# Reading the interface between a minibinder and YtkD

A lone tryptophan sits on a strand in the binding site studied here, on the nucleoside triphosphatase YtkD from Bacillaceae. The site also takes in a largely nonpolar helical surface and the loop preceding it.

Target sequence: MKQFIDQRGCQVRIVFGEEASLSPTAKHVWIVCRYQGKWLLTNHRKRGWEFPGGKVEERESAVEAAKREVYEETGARLEAVHYLGQYEVACQQETMYKNIYFATVKELQQKDDYLETAGPVLLESFPAAVAKDERFSFIMQDQVLPLVLAEIVRKGLLAE

Starting binder, 63 residues: SKRRTLQEDVIEVMDILFPPEQIKEIKKELEKLMPNFDGFMSLAKEVFEKNGYNFDDIADTAV

This is the structural model for those sequences.
């Protein structure tokens, strides 16, 4: 388990493992997506570039939410979905739990409407110092991103 | 399945987090330092932390 303070001053806790959990009722998902050797993000209209994510809906599993959010925000249909773990963001009186996935993309379909986002963003590599790059959402600008990427590497999920 | 070393994982994370042109020469130096664990980790730490990453947390995740 790792702990740190994010850019907003919130306490973050993160755990990795197939059975790793901080809350059995985690209501959010965050999905690190890989498509044809590139990272697939979405351009959120208010927050900027970020990996897809959102709230798990009523009568929806976390995996179902992951597939739905990725499709809604990017037009991507997933091939493989790997649970990596969970992280907690605790701000004042409010606490949020996010299920973390790594997913490979089968196909990327262009859509007429991406709702809260301006659609997909494909990156071959990240710029240096993402934490200071104004294009990126604040959720990409703390230690969650590098820790999750390190776990993906450790599990050999990038394969090539 | 093959086990990767911590240093191999660190290099792969670096490939993800940094533009290739920025790290090309540093990676050559790190590859030369593979037999020297302390030297490798010291240089890698310097590179990651110069760019705002907490290297000790990244290295510990590669358990």
């Amino acid at each position: 388990m790792k702990q740190f303070i994010d850019q907003r001053g919130c306490q973050v806790r993160i755990v990795f493992g197939e059975e790793a959990s901080l809350s059995p009722t985690a209501k959010h998902v965050w999905i690190v997506c890989r498509y044809q050797g590139k990272w697939l993000l979405t351009n959120h209209r208010k927050r900027g570039w970020e990996f897809p994510g959102g709230k798990v809906e009523e009568r929806e599993s976390a995996v179902e939410a992951a597939k739905r959010e990725v499709y809604e925000e990017t037009g991507a249909r997933l091939e493989a979905v790997h649970y990596l773990g969970q992280y907690e963001v605790a701000c004042q009186q409010e606490t949020m739990y996010k299920n973390i996935y790594f997913a490979t993309v089968k196909e990327l379909q262009q859509k007429d409407d991406y709702l809260e986002t301006a659609g997909p963003v494909l990156l071959e590599s990240f710029p240096a110092a993402v934490a200071k790059d104004e294009r990126f959402s604040f959720i990409m600008q703390d230690q969650v991103l590098p820790l999750v990427l390190a776990e993906i590497v450790r599990k050999g999920l990038l394969a090539e | 399945s093959k086990r990767r070393t911590l240093q191999e994982d660190v290099i792969e994370v670096m490939d993800i987090l940094f533009p290739p042109e920025q790290i090309k020469e540093i990676k050559k130096e790190l590859e030369k330092l593979m037999p020297n664990f302390d030297g490798f980790m010291s240089l890698a730490k310097e590179v990651f932390e110069k760019n705002g990453y907490n290297f000790d947390d990244i290295a510990d995740t590669a358990v």

All structures and effects on binding described here were computed, and none was measured.

At the start, the binder's first helix laid V13, I16 and L17 against the target, with I16 reaching that tryptophan, target W39. Binder loop residues Y53 and N54 and the fourth helix extended the interface. Each variant was made from the best design so far, the incumbent, and compared with it. Edits always refer to binder residues.

## The binder's loops and the helices beside them

P19I/A62S made predicted binding far weaker. Binder P19 had rested against target loop residues P127 and A128, while A62, in the fourth helix, only grazed target R154. The variant could not be placed reliably. Proline's rigidity may have shaped the binder loop, but either edit could have been responsible.

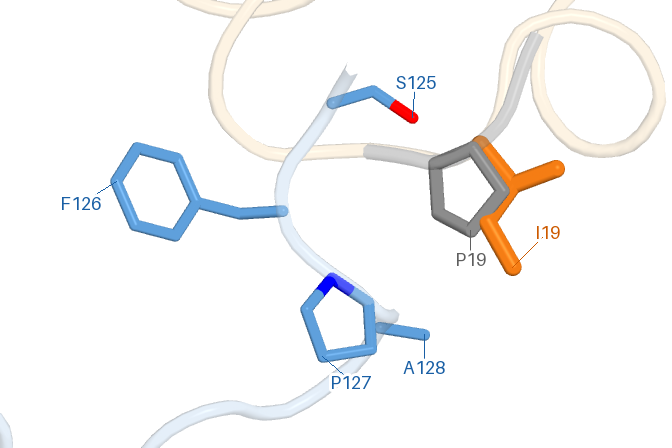
P19I near target S125, F126, P127 and A128, with the old side chain gray, the new one orange and target residues blue. These views use one predicted model apiece and draw its polar contacts as dashes; the discussion ignores those that don't recur across predictions.

With N54Y/T61K, predicted affinity was essentially unchanged, and the start remained the incumbent. The loop tyrosine kept the backbone hydrogen bond to target Q143 and added packing there. Lysine lost threonine's contacts with target F16, A150 and E151, and binder L17 left target P146. A gain and a loss may have cancelled.

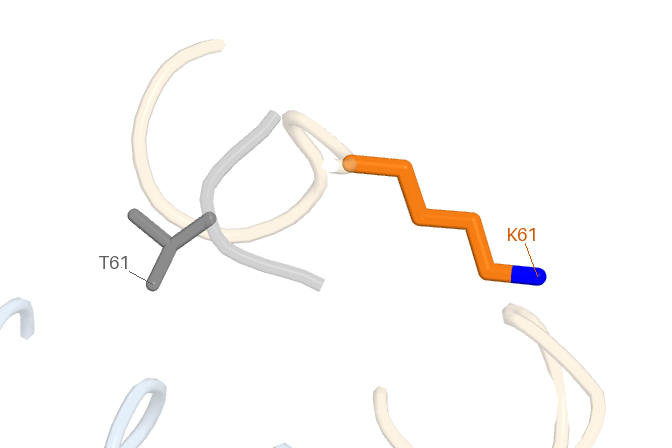
T61K, with the old binder laid onto the new pose.

E12V/N51F lowered predicted affinity sharply. Binder E12, in the first helix, had lain against target V153, and N51, in the third, had brushed target A128 and A129. Both polar side chains became hydrophobic, and no dependable arrangement emerged to show which mattered.

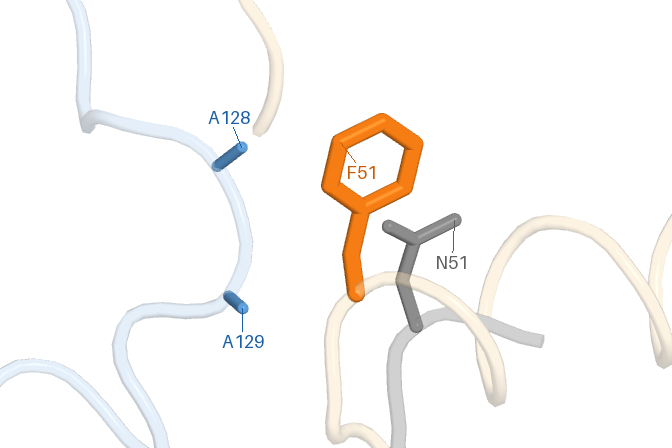
N51F beside target A128 and A129.

## Facing target A150, V153 and K2

Predicted binding was much weaker for R4N/V13W. Binder loop position 4 made no lasting contact in either form. Tryptophan met target A150 and V153 as valine had, but binder L17 lost target L149, and binder T61 lost target A150 and E151. The large ring plausibly propped the surfaces apart.

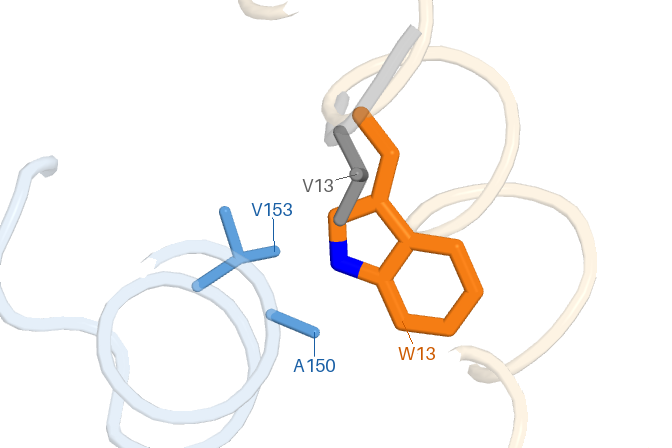
V13W against target A150 and V153.

P20K/D60L gave lower predicted affinity. Leucine removed the fourth helix's salt bridge to target K2 and offered no steady contact in return. In the second helix, lysine lost proline's faint touch on target S125, and binder L17 also left target P146. The missing charge pair was a reasonable, though unisolated, explanation.

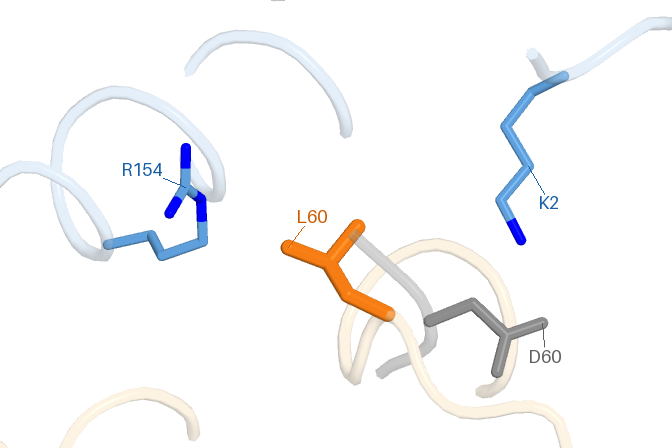
D60L with target K2 and R154.

Combining V13W/D60Y weakened predicted binding. Tryptophan again met target A150 and V153, while tyrosine gave up the salt bridge to target K2. Binder I58 gained a backbone hydrogen bond to target R154, but binder I16 lost its bond to target F126. Binder L17 and T61 lost target L149 and A150 respectively, again suggesting crowding at position 13.

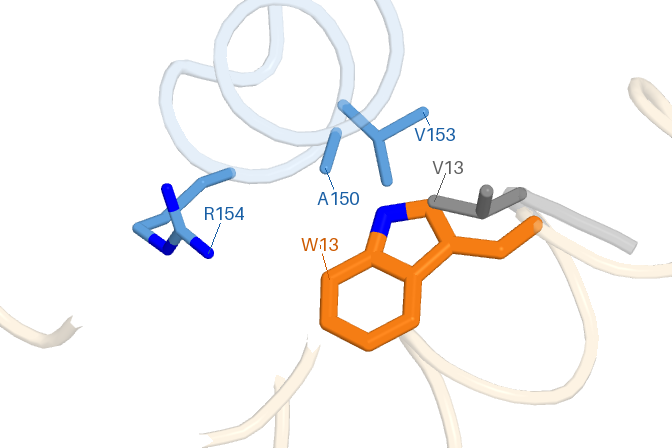
V13W among target A150, V153 and R154.

## Around target R154 and Q143

D9Y/N54Y raised predicted affinity and became the incumbent. In the first helix, aspartate had contacted only target V153; tyrosine also reached target A150 and R154 and hydrogen-bonded to the A150 backbone. Binder Y54 added packing against target Q143. Binder P19 replaced I16 against target F126, and binder I58 lost target P146. The added aromatic surface may have outweighed these losses.

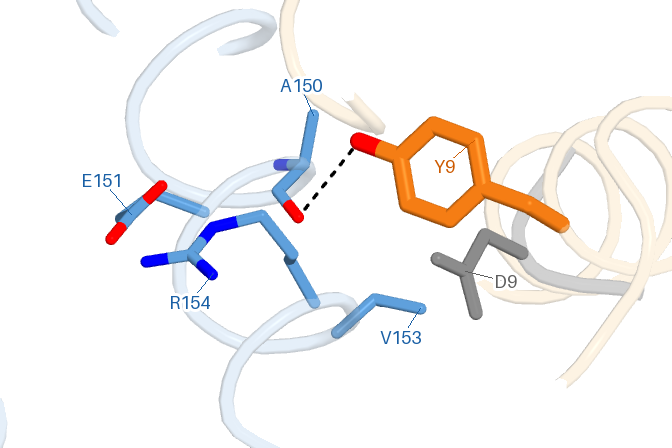
D9Y alongside target A150, E151, V153 and R154.

Y54K/D60E left predicted binding about the same and was not kept. Lysine preserved both the packing and the backbone hydrogen bond at target Q143, and glutamate preserved the salt bridge to target K2. Binder R4 and T61 gained contacts around target R154, while binder Y9 lost its packing against target A150.

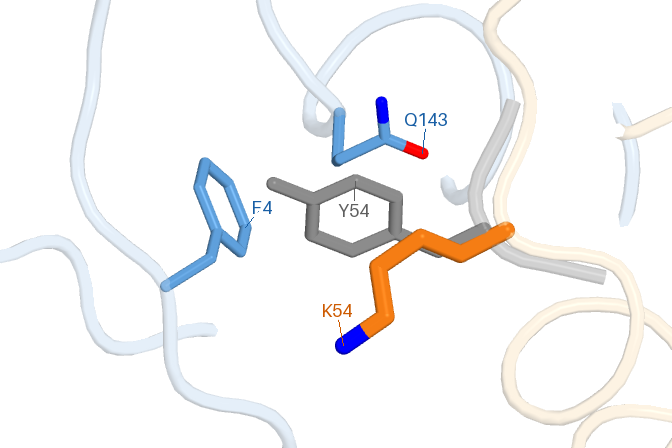
Y54K near target F4 and Q143.

With Y9R/E12D, predicted binding became far stronger, and both edits were carried forward alongside Y54. Arginine lay against target V153 and R154, giving up tyrosine's contacts with target A150, while aspartate sat more firmly on V153 than glutamate had. Binder I16 recovered its packing and backbone hydrogen bond with target F126, and binder F18 met target A128. The first helix may have seated better, since charge alone would not favor neighboring arginines.

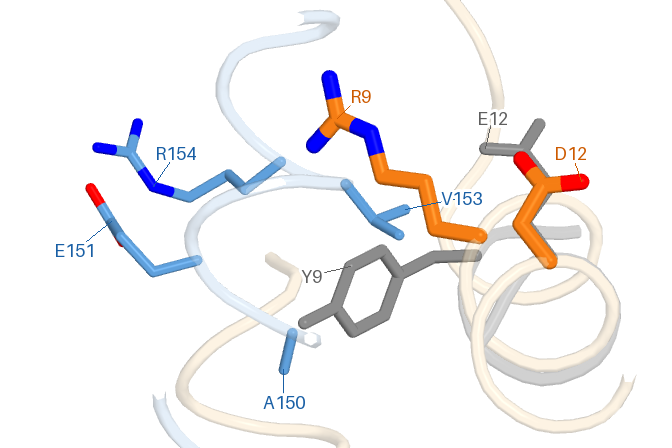
Y9R and E12D facing target A150, E151, V153 and R154.

## Along the target loop at F126 and A128

D12E/F18A made no appreciable difference to predicted affinity, so the incumbent stayed. Either acid contacted target V153, and alanine still reached target A128, suggesting that the binder's loop phenylalanine was dispensable. Binder L17 gained target L145, while binder P19 lost target A128.

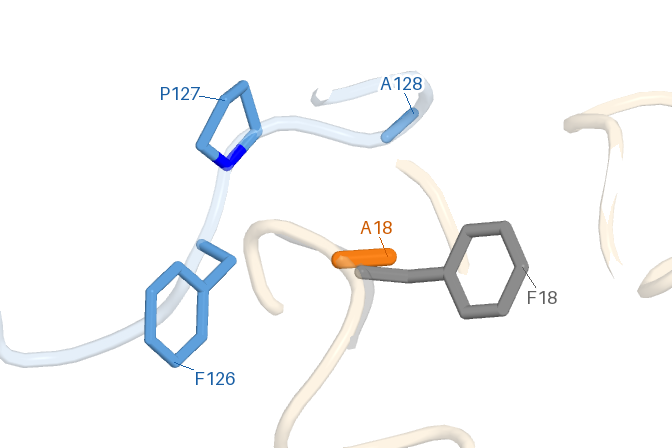
F18A beside target F126, P127 and A128.

Predicted binding also held level for F18A/Y54N, which was not adopted. Alanine kept contact with target A128 and formed a backbone hydrogen bond with target F126. Asparagine lost tyrosine's packing against target Q143 but retained the hydrogen bond, which came from the binder's backbone and so needed no particular side chain.

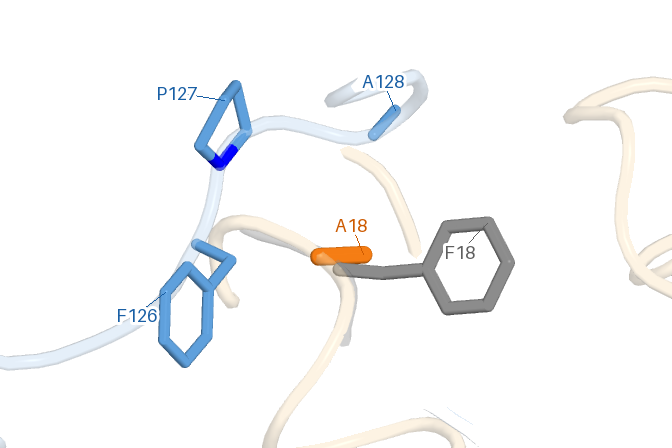
F18A and target residues F126 through A128.

L17F/Q22H brought a large drop in predicted affinity. Leucine had spanned target P146 and L149; phenylalanine kept only L149. Position 22, in the binder's second helix, skimmed target A128 either way. Despite new contacts elsewhere, binder I16 lost target F126 and binder R9 lost target R154, as though the rigid ring had displaced the first helix.

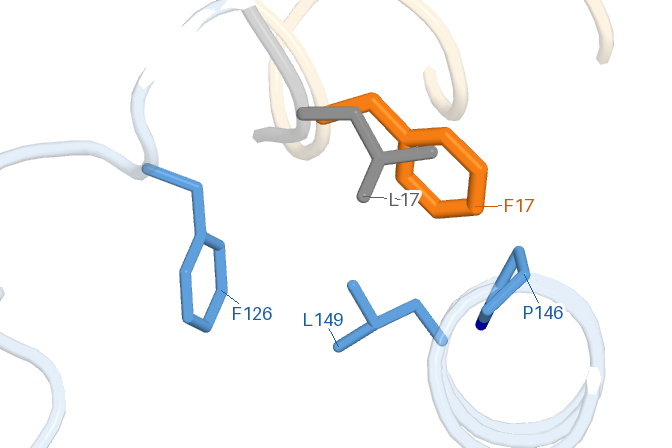
L17F with target F126, P146 and L149.

## The binder's helices against target P146 to R154

For I58L/A62E, predicted binding was far weaker. Leucine kept target P146 and added L147, and position 62 gained a backbone hydrogen bond to target R154. However, binder F18 and N51 lost target A128, and binder T61 lost target F16. Altered branching may have shifted the fourth helix, though these contacts hardly explained so large a loss.

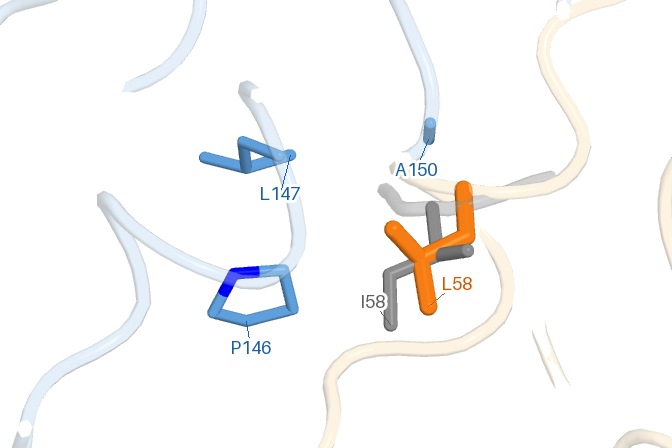
I58L against target P146, L147 and A150.

Predicted affinity fell steeply with D12L/D15A. Binder D12 had rested on target V153, and D15 had only brushed target S125. Without these first-helix acids, the binder's placement became uncertain. As with E12V, a hydrophobic residue at position 12 accompanied a large loss, but again it had a partner edit.

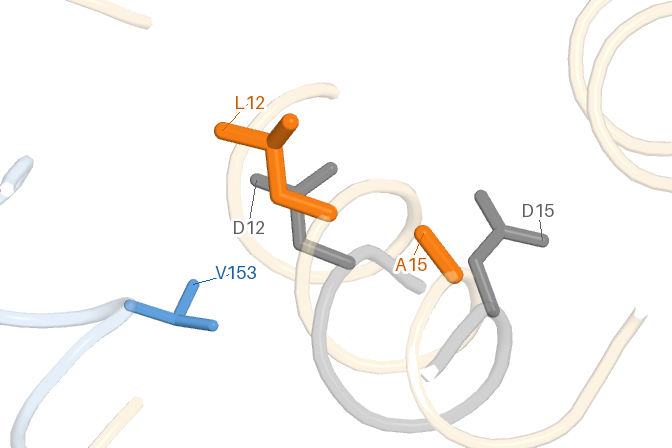
D12L and D15A with target V153.

I58N/T61Y greatly weakened predicted binding. Binder I58 had covered target P146, and T61 had nestled among target F16, A150 and E151; afterward, no trustworthy complex was obtained. A polar amide on a nonpolar surface and a large ring in threonine's space were both plausible causes.

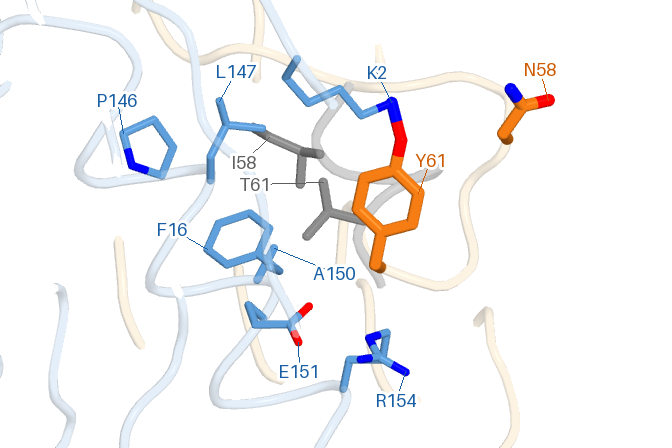
T61Y and I58N amid target residues including F16, P146, A150 and E151.

## The binder's tail and the approach to its fourth helix

D12E/V63S matched the incumbent in predicted affinity and was set aside. Glutamate maintained contact with target V153, the binder's last residue still only grazed target R154, and binder T61 gained target L147. This repeated tolerance of glutamate pointed toward R9 as the source of the Y9R/E12D gain, although no variant tested it alone.

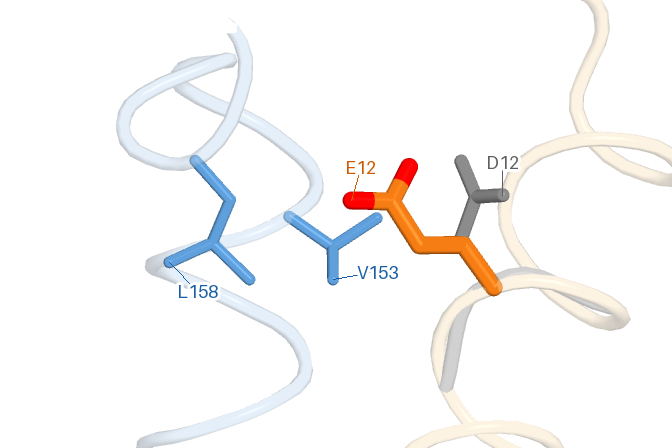
D12E near target V153 and L158.

Y54N/V63S produced no clear change in predicted binding, leaving the incumbent in place. The backbone hydrogen bond to target Q143 survived without tyrosine's packing, the tail remained marginal at target R154, and binder T61 again reached target L147. Neither original side chain appeared essential.

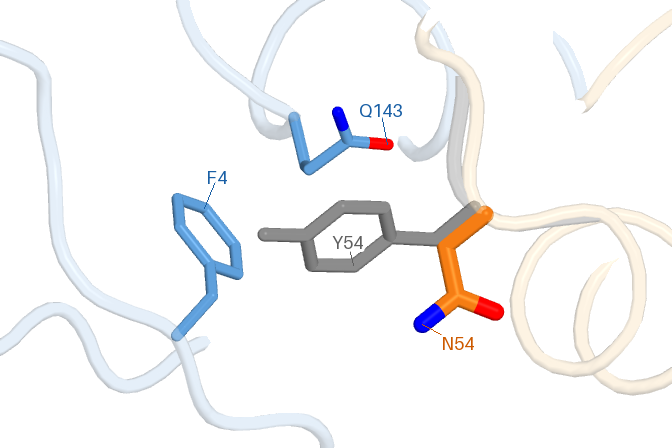
Y54N beside target F4 and Q143.

N51Y/I58Y had much lower predicted affinity. Binder N51 had contacted target A128, and I58 target P146, but the variant had no reliable position on the target. Either tyrosine may have been too bulky, consistent with the loss accompanying N51F and with a tight shape requirement at position 58.

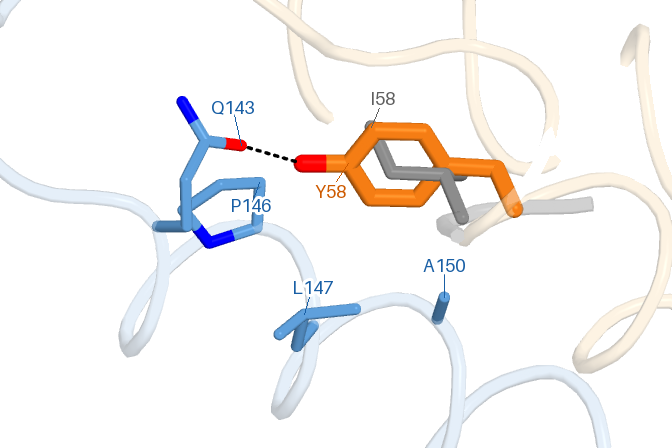
I58Y with target Q143, P146, L147 and A150.

## The whole interface

The best design carried D9R/E12D/N54Y relative to the start, and its predicted binding was far stronger, with a confidently modelled interface.

Final sequence: SKRRTLQERVIDVMDILFPPEQIKEIKKELEKLMPNFDGFMSLAKEVFEKNGYYFDDIADTAV

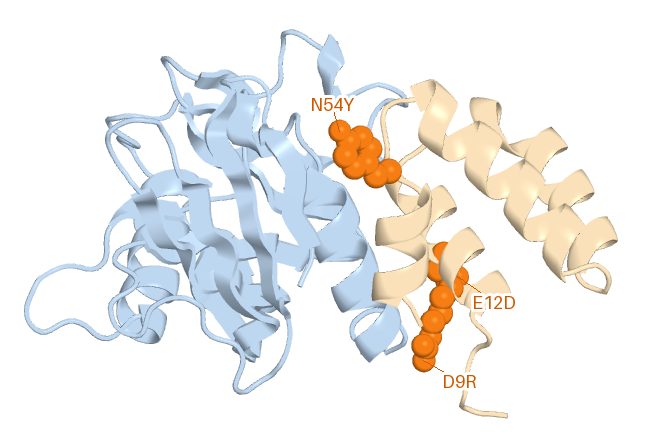
The final complex, with the target pale blue, the binder pale orange and the side chains that differ from the start as orange spheres.

Because edits came in pairs, preferences at single positions remained inferences. The predictions favored a closely fitted aliphatic core: binder V13 on target A150 and V153, binder I16 on target W39, F126 and L149, and binder L17 and I58 on target P146. Binder T61 supplied a compact contact with target F16, and binder P19 met the target loop.

Around that core, they favored arginine at binder position 9, either acid at 12, and either acid at 60 to pair with target K2. Binder positions 18, 54 and 63 tolerated the alternatives tried. The predictions argued against aromatic bulk at 13, 17, 51 or 61, hydrophobic replacements for the acids at 12 and 60, and the substitutions tried at P19 and I58, even one as conservative as isoleucine to leucine.